The starting design is a helical minibinder of 93 residues, set against an AsnC family transcriptional regulator from Gammaproteobacteria.

Target: MSGVSAVVLIKAETGLVNELAQQLARLPGVTEVFSVAGRYDLVALVRVRENEDLAEVISHQIRKLEGVIGTETLIAFRVYTKEQLAAVVDVD

Starting design: SDSEEERSTYVEFLLAILQYLLEEYKDDPEIAEAAQELLEAAEELEEEPSEEAVERVFALLAELAEELEGGEPPDDTLVAVLRILARRIREAS

In silico complex, binder last:
């Protein structure tokens, strides 16, 4: 498996954004953290080996941090080429 | 190479955003069309990397960000992420 990449949008409690950003950056699988404006306060780029690892990072690591009000996760779906589809027989 | 692997990682993050935009903005033809064009360009970049493919992804990514910035309401969060990814993809190329 090549890995799972996700963009996690994070809404944070007022006053805790900077502390939360630092804690996010230390989590396994979190490769970058950005401060943003708009509907969310932080964005975390997450890359893990398997889908179960992604659920662990989001559900048990990110959402447990103090100050996380909500998250939205954007996951890349697997894309098959025409050649790969001709060779693939219900792998997943 | 390390540069191509790094670029592919950022393209994967880009694909995650594009797949979300295609569903979330399916009733907004300007955003949906821009997102679809960029998705096709990103897939082509991954299949056949070239400087021209990178430049097309960068240009389309910037255009999509402007479409989202001009939307009602504007999607400032995704604009910020798209602009960061555009810079990372070009830098890794």
């Amino acid at each position: 498996m090549s890995g799972v990449s996700a963009v996690v949008l994070i809404k944070a409690e007022t006053g805790l954004v900077n502390e939360l950003a630092q804690q996010l950056a230390r989590l396994p699988g979190v490769t970058e953290v950005f401060s943003v404006a708009g509907r969310y306060d932080l964005v975390a780029l997450v890359r893990v080996r398997e889908n179960e690892d992604l659920a662990e990072v989001i559900s048990h690591q990110i959402r447990k941090l103090e100050g996380v009000i909500g998250t939205e996760t954007l996951i890349a779906f697997r894309v098959y080429t025409k050649e790969q589809l001709a060779a693939v027989v219900d792998v997943d | 190479s390390d540069s191509e692997e790094e670029r592919s990682t950022y393209v994967e993050f880009l694909l995650a955003i594009l797949q979300y935009l295609l569903e979330e903005y399916k009733d907004d033809p300007e955003i949906a069309e821009a997102a679809q064009e960029l998705l096709e360009a990103a897939e082509e970049l991954e299949e056949e990397p070239s400087e021209e493919a990178v430049e097309r992804v960068f240009a389309l990514l910037a255009e999509l960000a402007e479409e989202l910035e001009g939307g009602e309401p504007p999607d400032d969060t995704l604009v910020a992420v798209l602009r960061i990814l555009a810079r990372r993809i070009r830098e890794a190329s």

All structures and binding effects here are computed, not measured, and they may be mistaken.

The binder lays helices 1 and 4 across the target's strands and adjoining loops. In helix 1, F13 and I17 cover target V7, A16 rests against target L74, I75 and A76, and E12 pairs with target R47. In helix 4, T77 hydrogen-bonds to the target loop around A37, while A80, V81 and I84 meet target V36, V43 and F34, respectively. Each candidate applies a few swaps to the binder and is compared with the reference, the best design so far.

What happens with F13M and L78M? The pair brings a predicted gain and becomes the reference. In helix 1, methionine keeps phenylalanine's contacts with target S5, V7 and L45 but gives up A6 and V46. In helix 4, M78 settles against target L9, which leucine only grazed. Binder Y20 and E24 also engage target R39. Flexible methionines may fit this surface well, though neither swap can be credited alone.

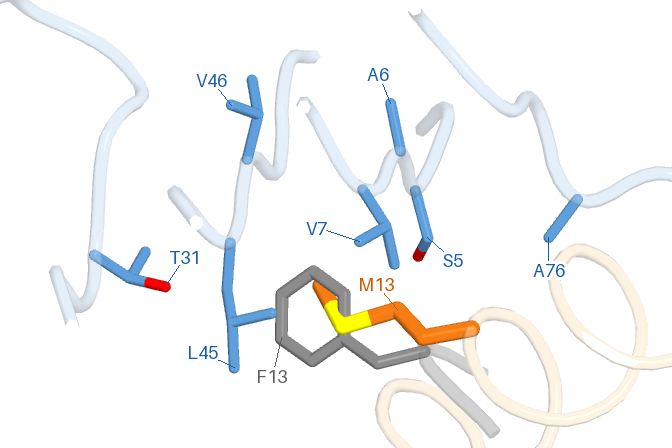
F13M beside target S5, V7 and L45, with the old side chain gray, the new one orange and target residues blue. Here and below, any dashes link polar atoms that lie close in one sampled model; only those that persist from model to model count as bonds in the text.

How do A16M and E46T fare? They are predicted to impair binding severely. In helix 1, M16 reaches target S5 and A6 but leaves L74, and binder Y20 and E24 lose their bonds to target R39. Position 46, in helix 2, has no lasting contact either way, so crowding at position 16 is the likelier cause.

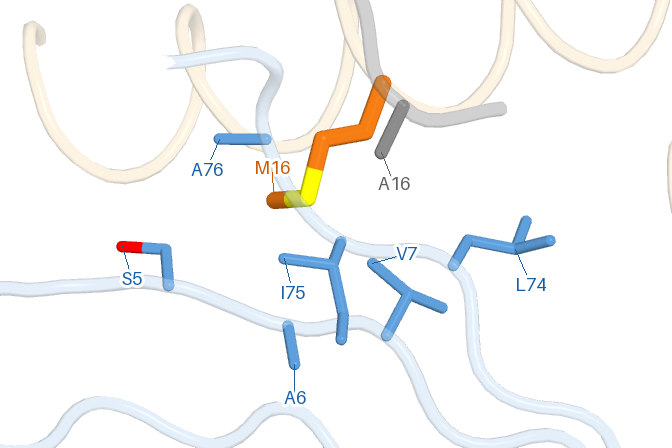
A16M with target S5, A6, L74, I75 and A76.

What comes of I17V, Y20H and L38A? Together they are predicted to boost binding, and all are carried into the new reference. In helix 1, the shorter V17 still touches target V7, while H20 keeps target L74 but drops tyrosine's contacts with R39 and E72. Position 38, in helix 2, stays off the interface. Binder T9 gains target R47 and M78 loses target L9. Smaller side chains may let the helix seat better, but the contacts do not clearly explain the gain.

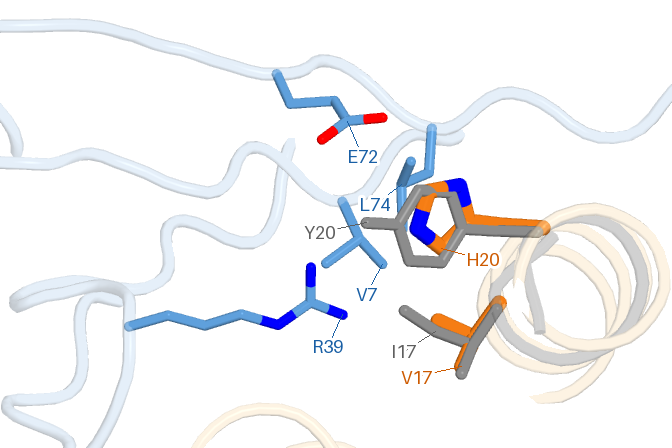
Y20H and I17V with target V7, R39, E72 and L74.

Do E48G and I84V change anything? Predicted binding is about level, and the reference stays. Position 48 is in a loop without steady target contact. In helix 4, valine meets target F34 as isoleucine did, and binder V81 joins it there, so a smaller hydrophobic group seems sufficient.

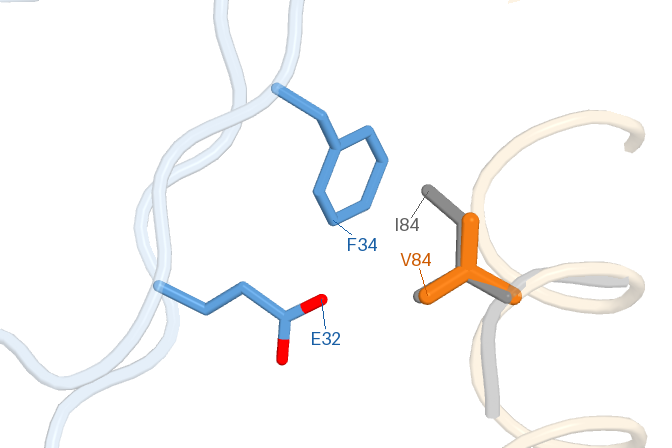
I84V with target E32 and F34.

What about L15M and A16F, neighbors in helix 1? The result is a predicted loss. M15 gives up a glancing contact with target A76. F16 keeps alanine's partners and adds target S5 and A6, but binder Q19 loses its hydrogen bond to the backbone of target F77. The ring may prop the helix away from that loop.

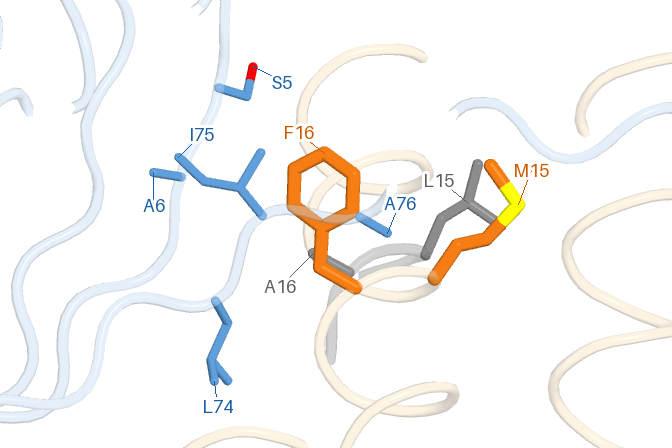
A16F and L15M with target S5, A6, L74, I75 and A76.

Where do M13F, E47A and D76E lead? They make little predicted difference and are not kept. F13 regains target A6 and V46, E76 in helix 4 adds a hydrogen bond to the backbone of target G38, and position 47 in helix 2 remains clear of the target. Position 13 apparently accepts either hydrophobic residue, and extra contacts need not mean tighter predicted binding.

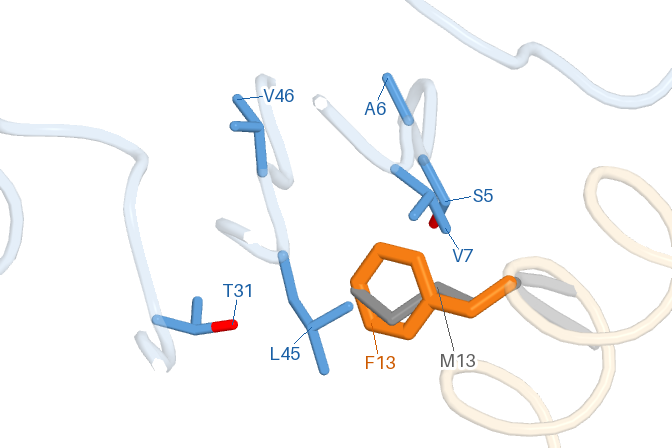
M13F with target S5, A6, V7, L45 and V46.

How does helix 1 take E5R, Y10W and E24F? This candidate is expected to hurt binding. W10 stays against target L45 but loses the hydrogen bond tyrosine made to target E32. F24 leans on target R39 without glutamate's salt bridge, and position 5 has no steady partner before or after. The lost polar bonds might matter, but their effects are not separated.

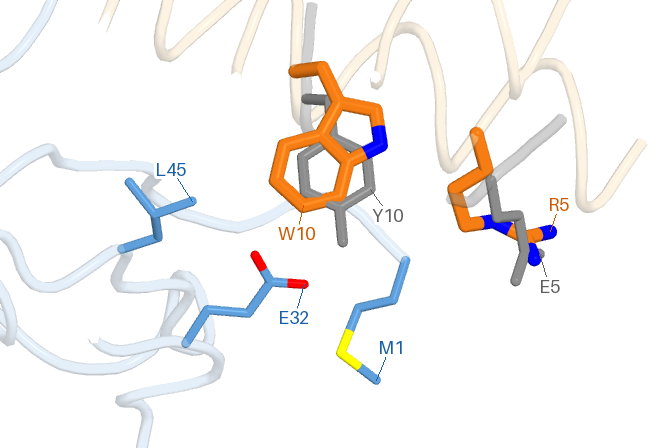
Y10W and E5R with target M1, E32 and L45.

What is the effect of E12A, E24M and I84Q? Predicted binding hardly moves, so the reference stands. A12 gives up the hydrogen bond to target S5 and the salt bridge to R47, and M24 trades its salt bridge with target R39 for simple contact. Q84 keeps target F34 and hydrogen-bonds to E32. Either those glutamates are dispensable or the new bond compensates.

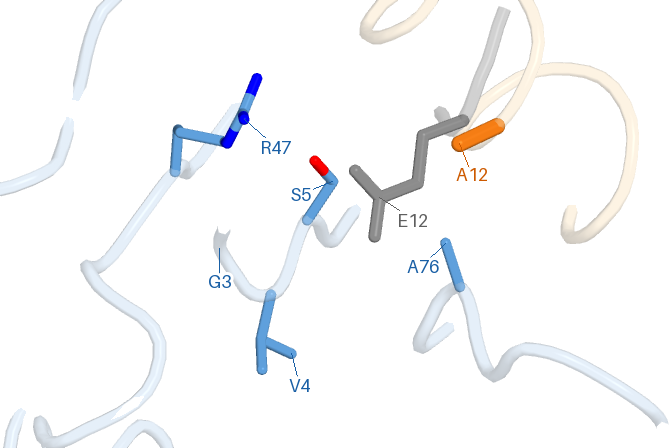
E12A with target S5, R47 and A76.

And D76E with R88Y, both in helix 4? The prediction is essentially unchanged, and neither is adopted. E76 again reaches the backbone of target G38. Y88 replaces the salt bridge to target E32 with a hydrogen bond and lies against F34 and L45, while binder Y10 loses E32 and L45. One tyrosine seems to take over the other's job.

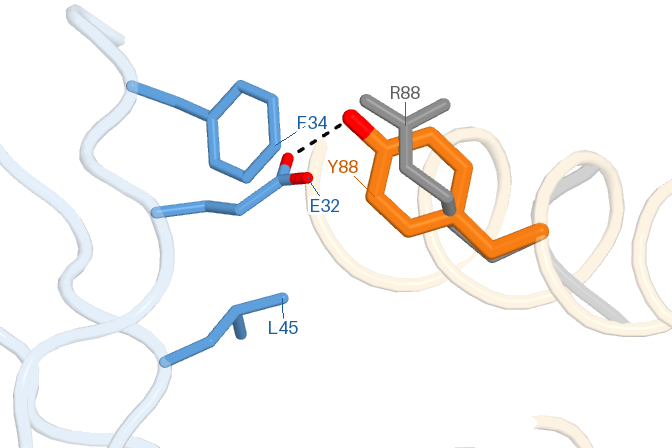
R88Y with target E32, F34 and L45.

What follows from E12Q, M13L and T77A? A large predicted loss follows, and the binder shifts position. Q12 leaves target S5 and R47 for V79, and L13 slides from target S5 and L45 toward A6 and A76, keeping V7. A77 loses threonine's hydrogen bonds to the backbone of target A37, R39 and Y40. Alanine has no hydroxyl, so a lost anchor is plausible, though the other swaps may contribute.

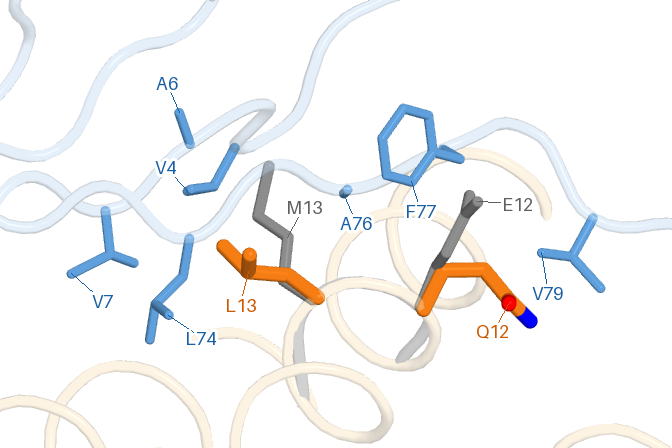
M13L and E12Q with target A6, V7, A76 and V79, the old binder laid onto the new pose.

What do A16R and I84Y do? They are predicted to diminish binding sharply, and the binder cannot be placed reliably, leaving no new contacts to read. Arginine puts a long, charged chain where alanine met target L74, I75 and A76, and tyrosine adds bulk where isoleucine met target F34. Either could obstruct docking.

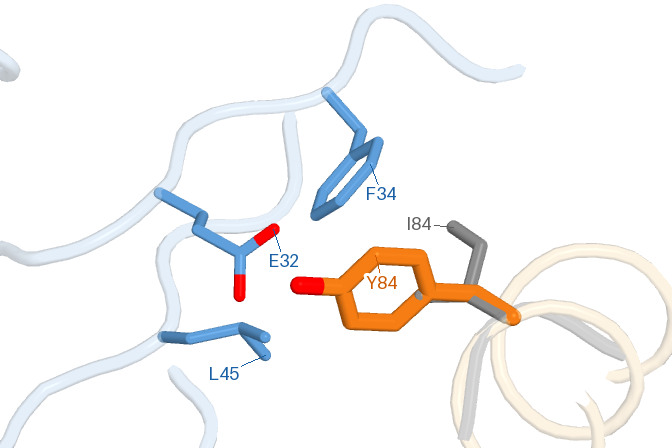
I84Y with target E32, F34 and L45, the variant laid onto the earlier design's pose.

How about E5N and E43Q? The predicted effect is neutral, and the reference holds. These positions, in helices 1 and 2, make no consistent target contact before or after, which may be why removing their charges matters so little.

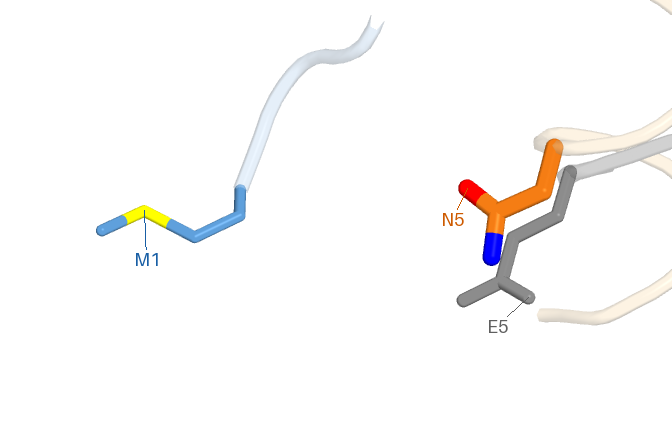
E5N near target M1.

What results from E12M and A16L? They are predicted to impair binding. M12 merely brushes target S5 and cannot form a salt bridge with R47. L16 keeps alanine's partners, but binder Q19 comes away from target A76 and F77. Since E12A was tolerated in another combination, the extra bulk at position 16 is the stronger suspect.

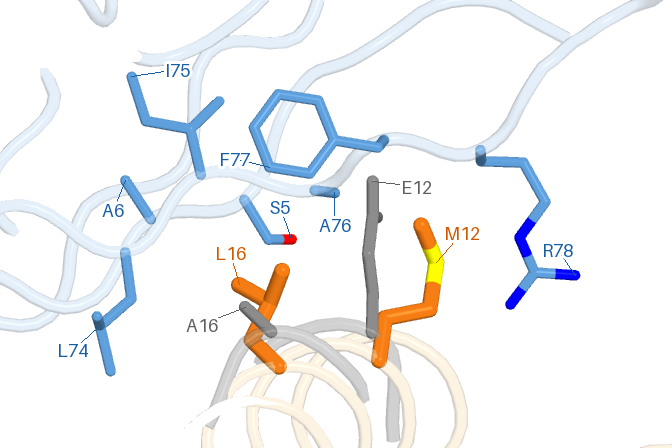
A16L and E12M with target S5, L74, I75, A76 and F77.

How does the binder respond to A16I and D75F? It takes a heavy predicted loss. The branched I16 adds target S5 to alanine's contacts, while binder E12 loses its hydrogen bond there. In the loop before helix 4, F75 forfeits aspartate's salt bridge to target R39 and only skims Y40. Crowding and the missing charge could both contribute.

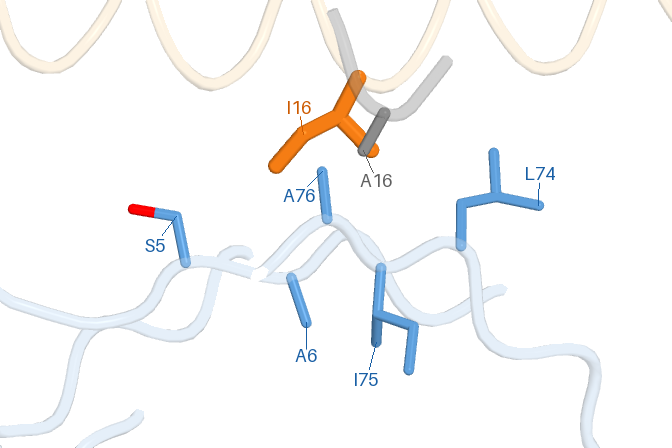
A16I with target S5, L74, I75 and A76.

What do V17N and Y25N bring to helix 1? They are expected to hurt binding badly, and no dependable bound arrangement emerges. Valine had covered target V7, whereas tyrosine only grazed target R39. A polar amide is probably a poor partner for the hydrophobic V7, although Y25N might also unsettle the binder's fold.

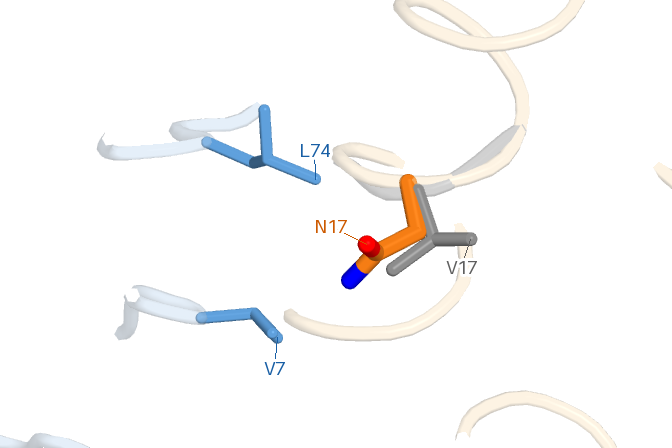
V17N with target V7 and L74, the variant laid onto the earlier design's pose.

How do E12K, Q19I and T77L turn out? The predicted loss is large. K12 turns from target S5 and the like-charged R47 to hydrogen-bond with S2, and I19 loses the bond to the backbone of target F77. L77 touches target V36 and Y40 but makes none of threonine's hydrogen bonds. As with T77A, the loss of that polar anchor is a likely contributor.

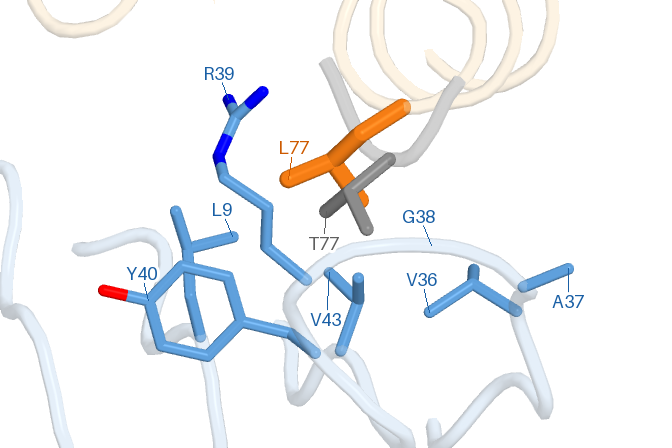
T77L with target V36, A37, R39 and Y40.

What happens under L15I and Q19R? Predicted binding stays much the same, and the swaps are set aside. I15 loses a faint contact with target A76, R19 abandons target A76 and F77, and binder E12 releases target S5 and R47. These polar contacts of helix 1 therefore look dispensable.

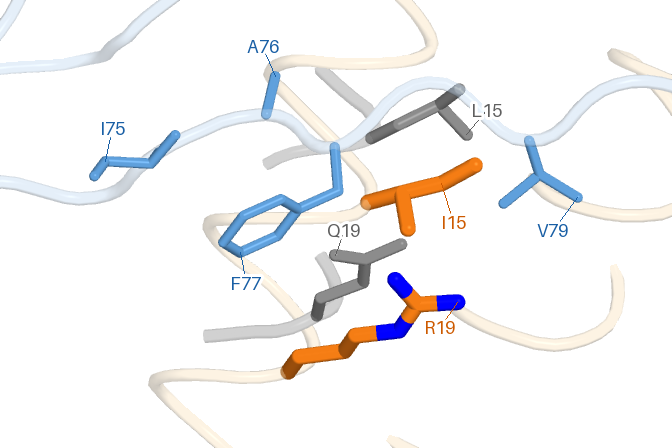
Q19R and L15I with target I75, A76 and F77.

Where do E12L, V81L and R88A leave the design? They are predicted to diminish binding. L12 exchanges target S5 and R47 for light touches around F77. In helix 4, the longer L81 moves from target V43 to V7, which binder V17 no longer reaches, and A88 loses the salt bridge to target E32. Disturbed central packing and the lost charge pair are both possible causes.

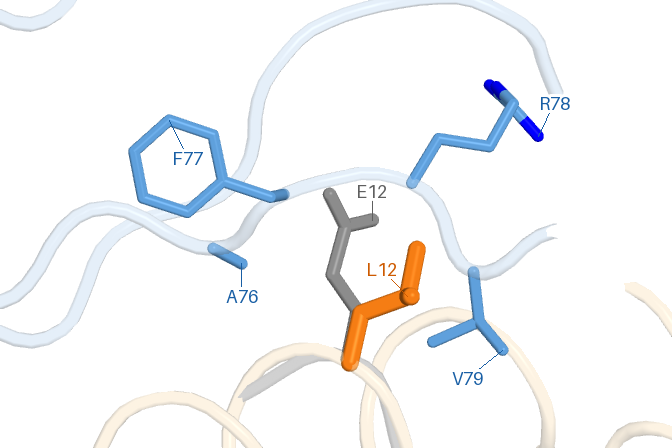
E12L with target A76, F77, R78 and V79, the old binder laid onto the new pose.

What of E24D and D75A? The outcome is a predicted loss. Both original residues formed salt bridges with target R39, but D24 in helix 1 appears too short and A75 in the loop has no charge. Because E24M was tolerated with D75 present, the aspartate at 75 may matter more.

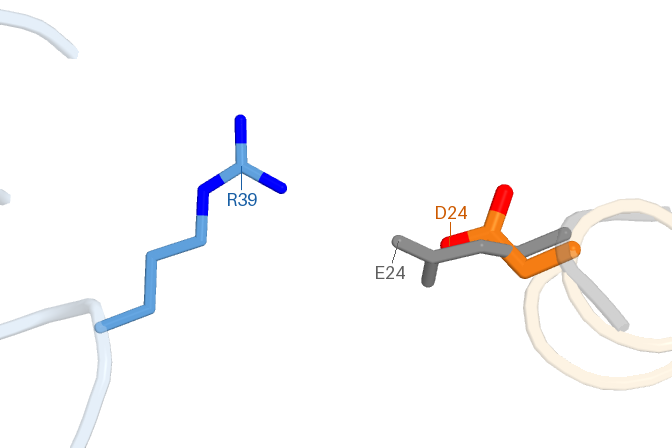
E24D with target R39.

The best design overall is the reference carrying F13M, I17V, Y20H, L38A and L78M. It is predicted to improve binding greatly over the start, and its interface is modelled with confidence.

Final design: SDSEEERSTYVEMLLAVLQHLLEEYKDDPEIAEAAQEALEAAEELEEEPSEEAVERVFALLAELAEELEGGEPPDDTMVAVLRILARRIREAS

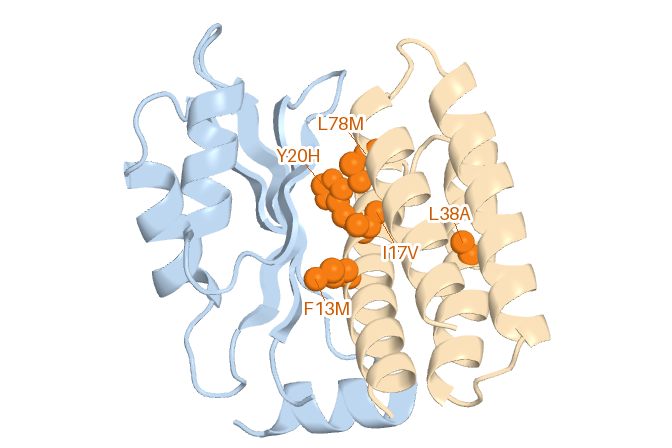
The whole final complex, with the target pale blue, the binder pale orange and side chains that differ from the start as orange spheres.

The predictions favor a close hydrophobic fit over the target's strands: methionine or phenylalanine at binder position 13 against target V7 and L45, valine at 17 against target V7, and valine at 81 against target V43. Histidine at 20 lies on target L74, and isoleucine, valine or glutamine at 84 can cover target F34. They favor alanine at 16, facing target L74 to A76, since every candidate with something larger there is predicted to bind worse.

Around this center, they favor threonine at binder position 77 for the backbone of the target's A37 to Y40 loop, aspartate at 75 for target R39, and a hydrogen-bond donor for target E32, such as binder Y10 or R88. Binder E12, Q19 and E24 appear more negotiable. The changes to avoid are bulk at 16, a polar residue at 17, and loss of the hydroxyl at 77 or the acid at 75, with the caution that each was seen only alongside other swaps.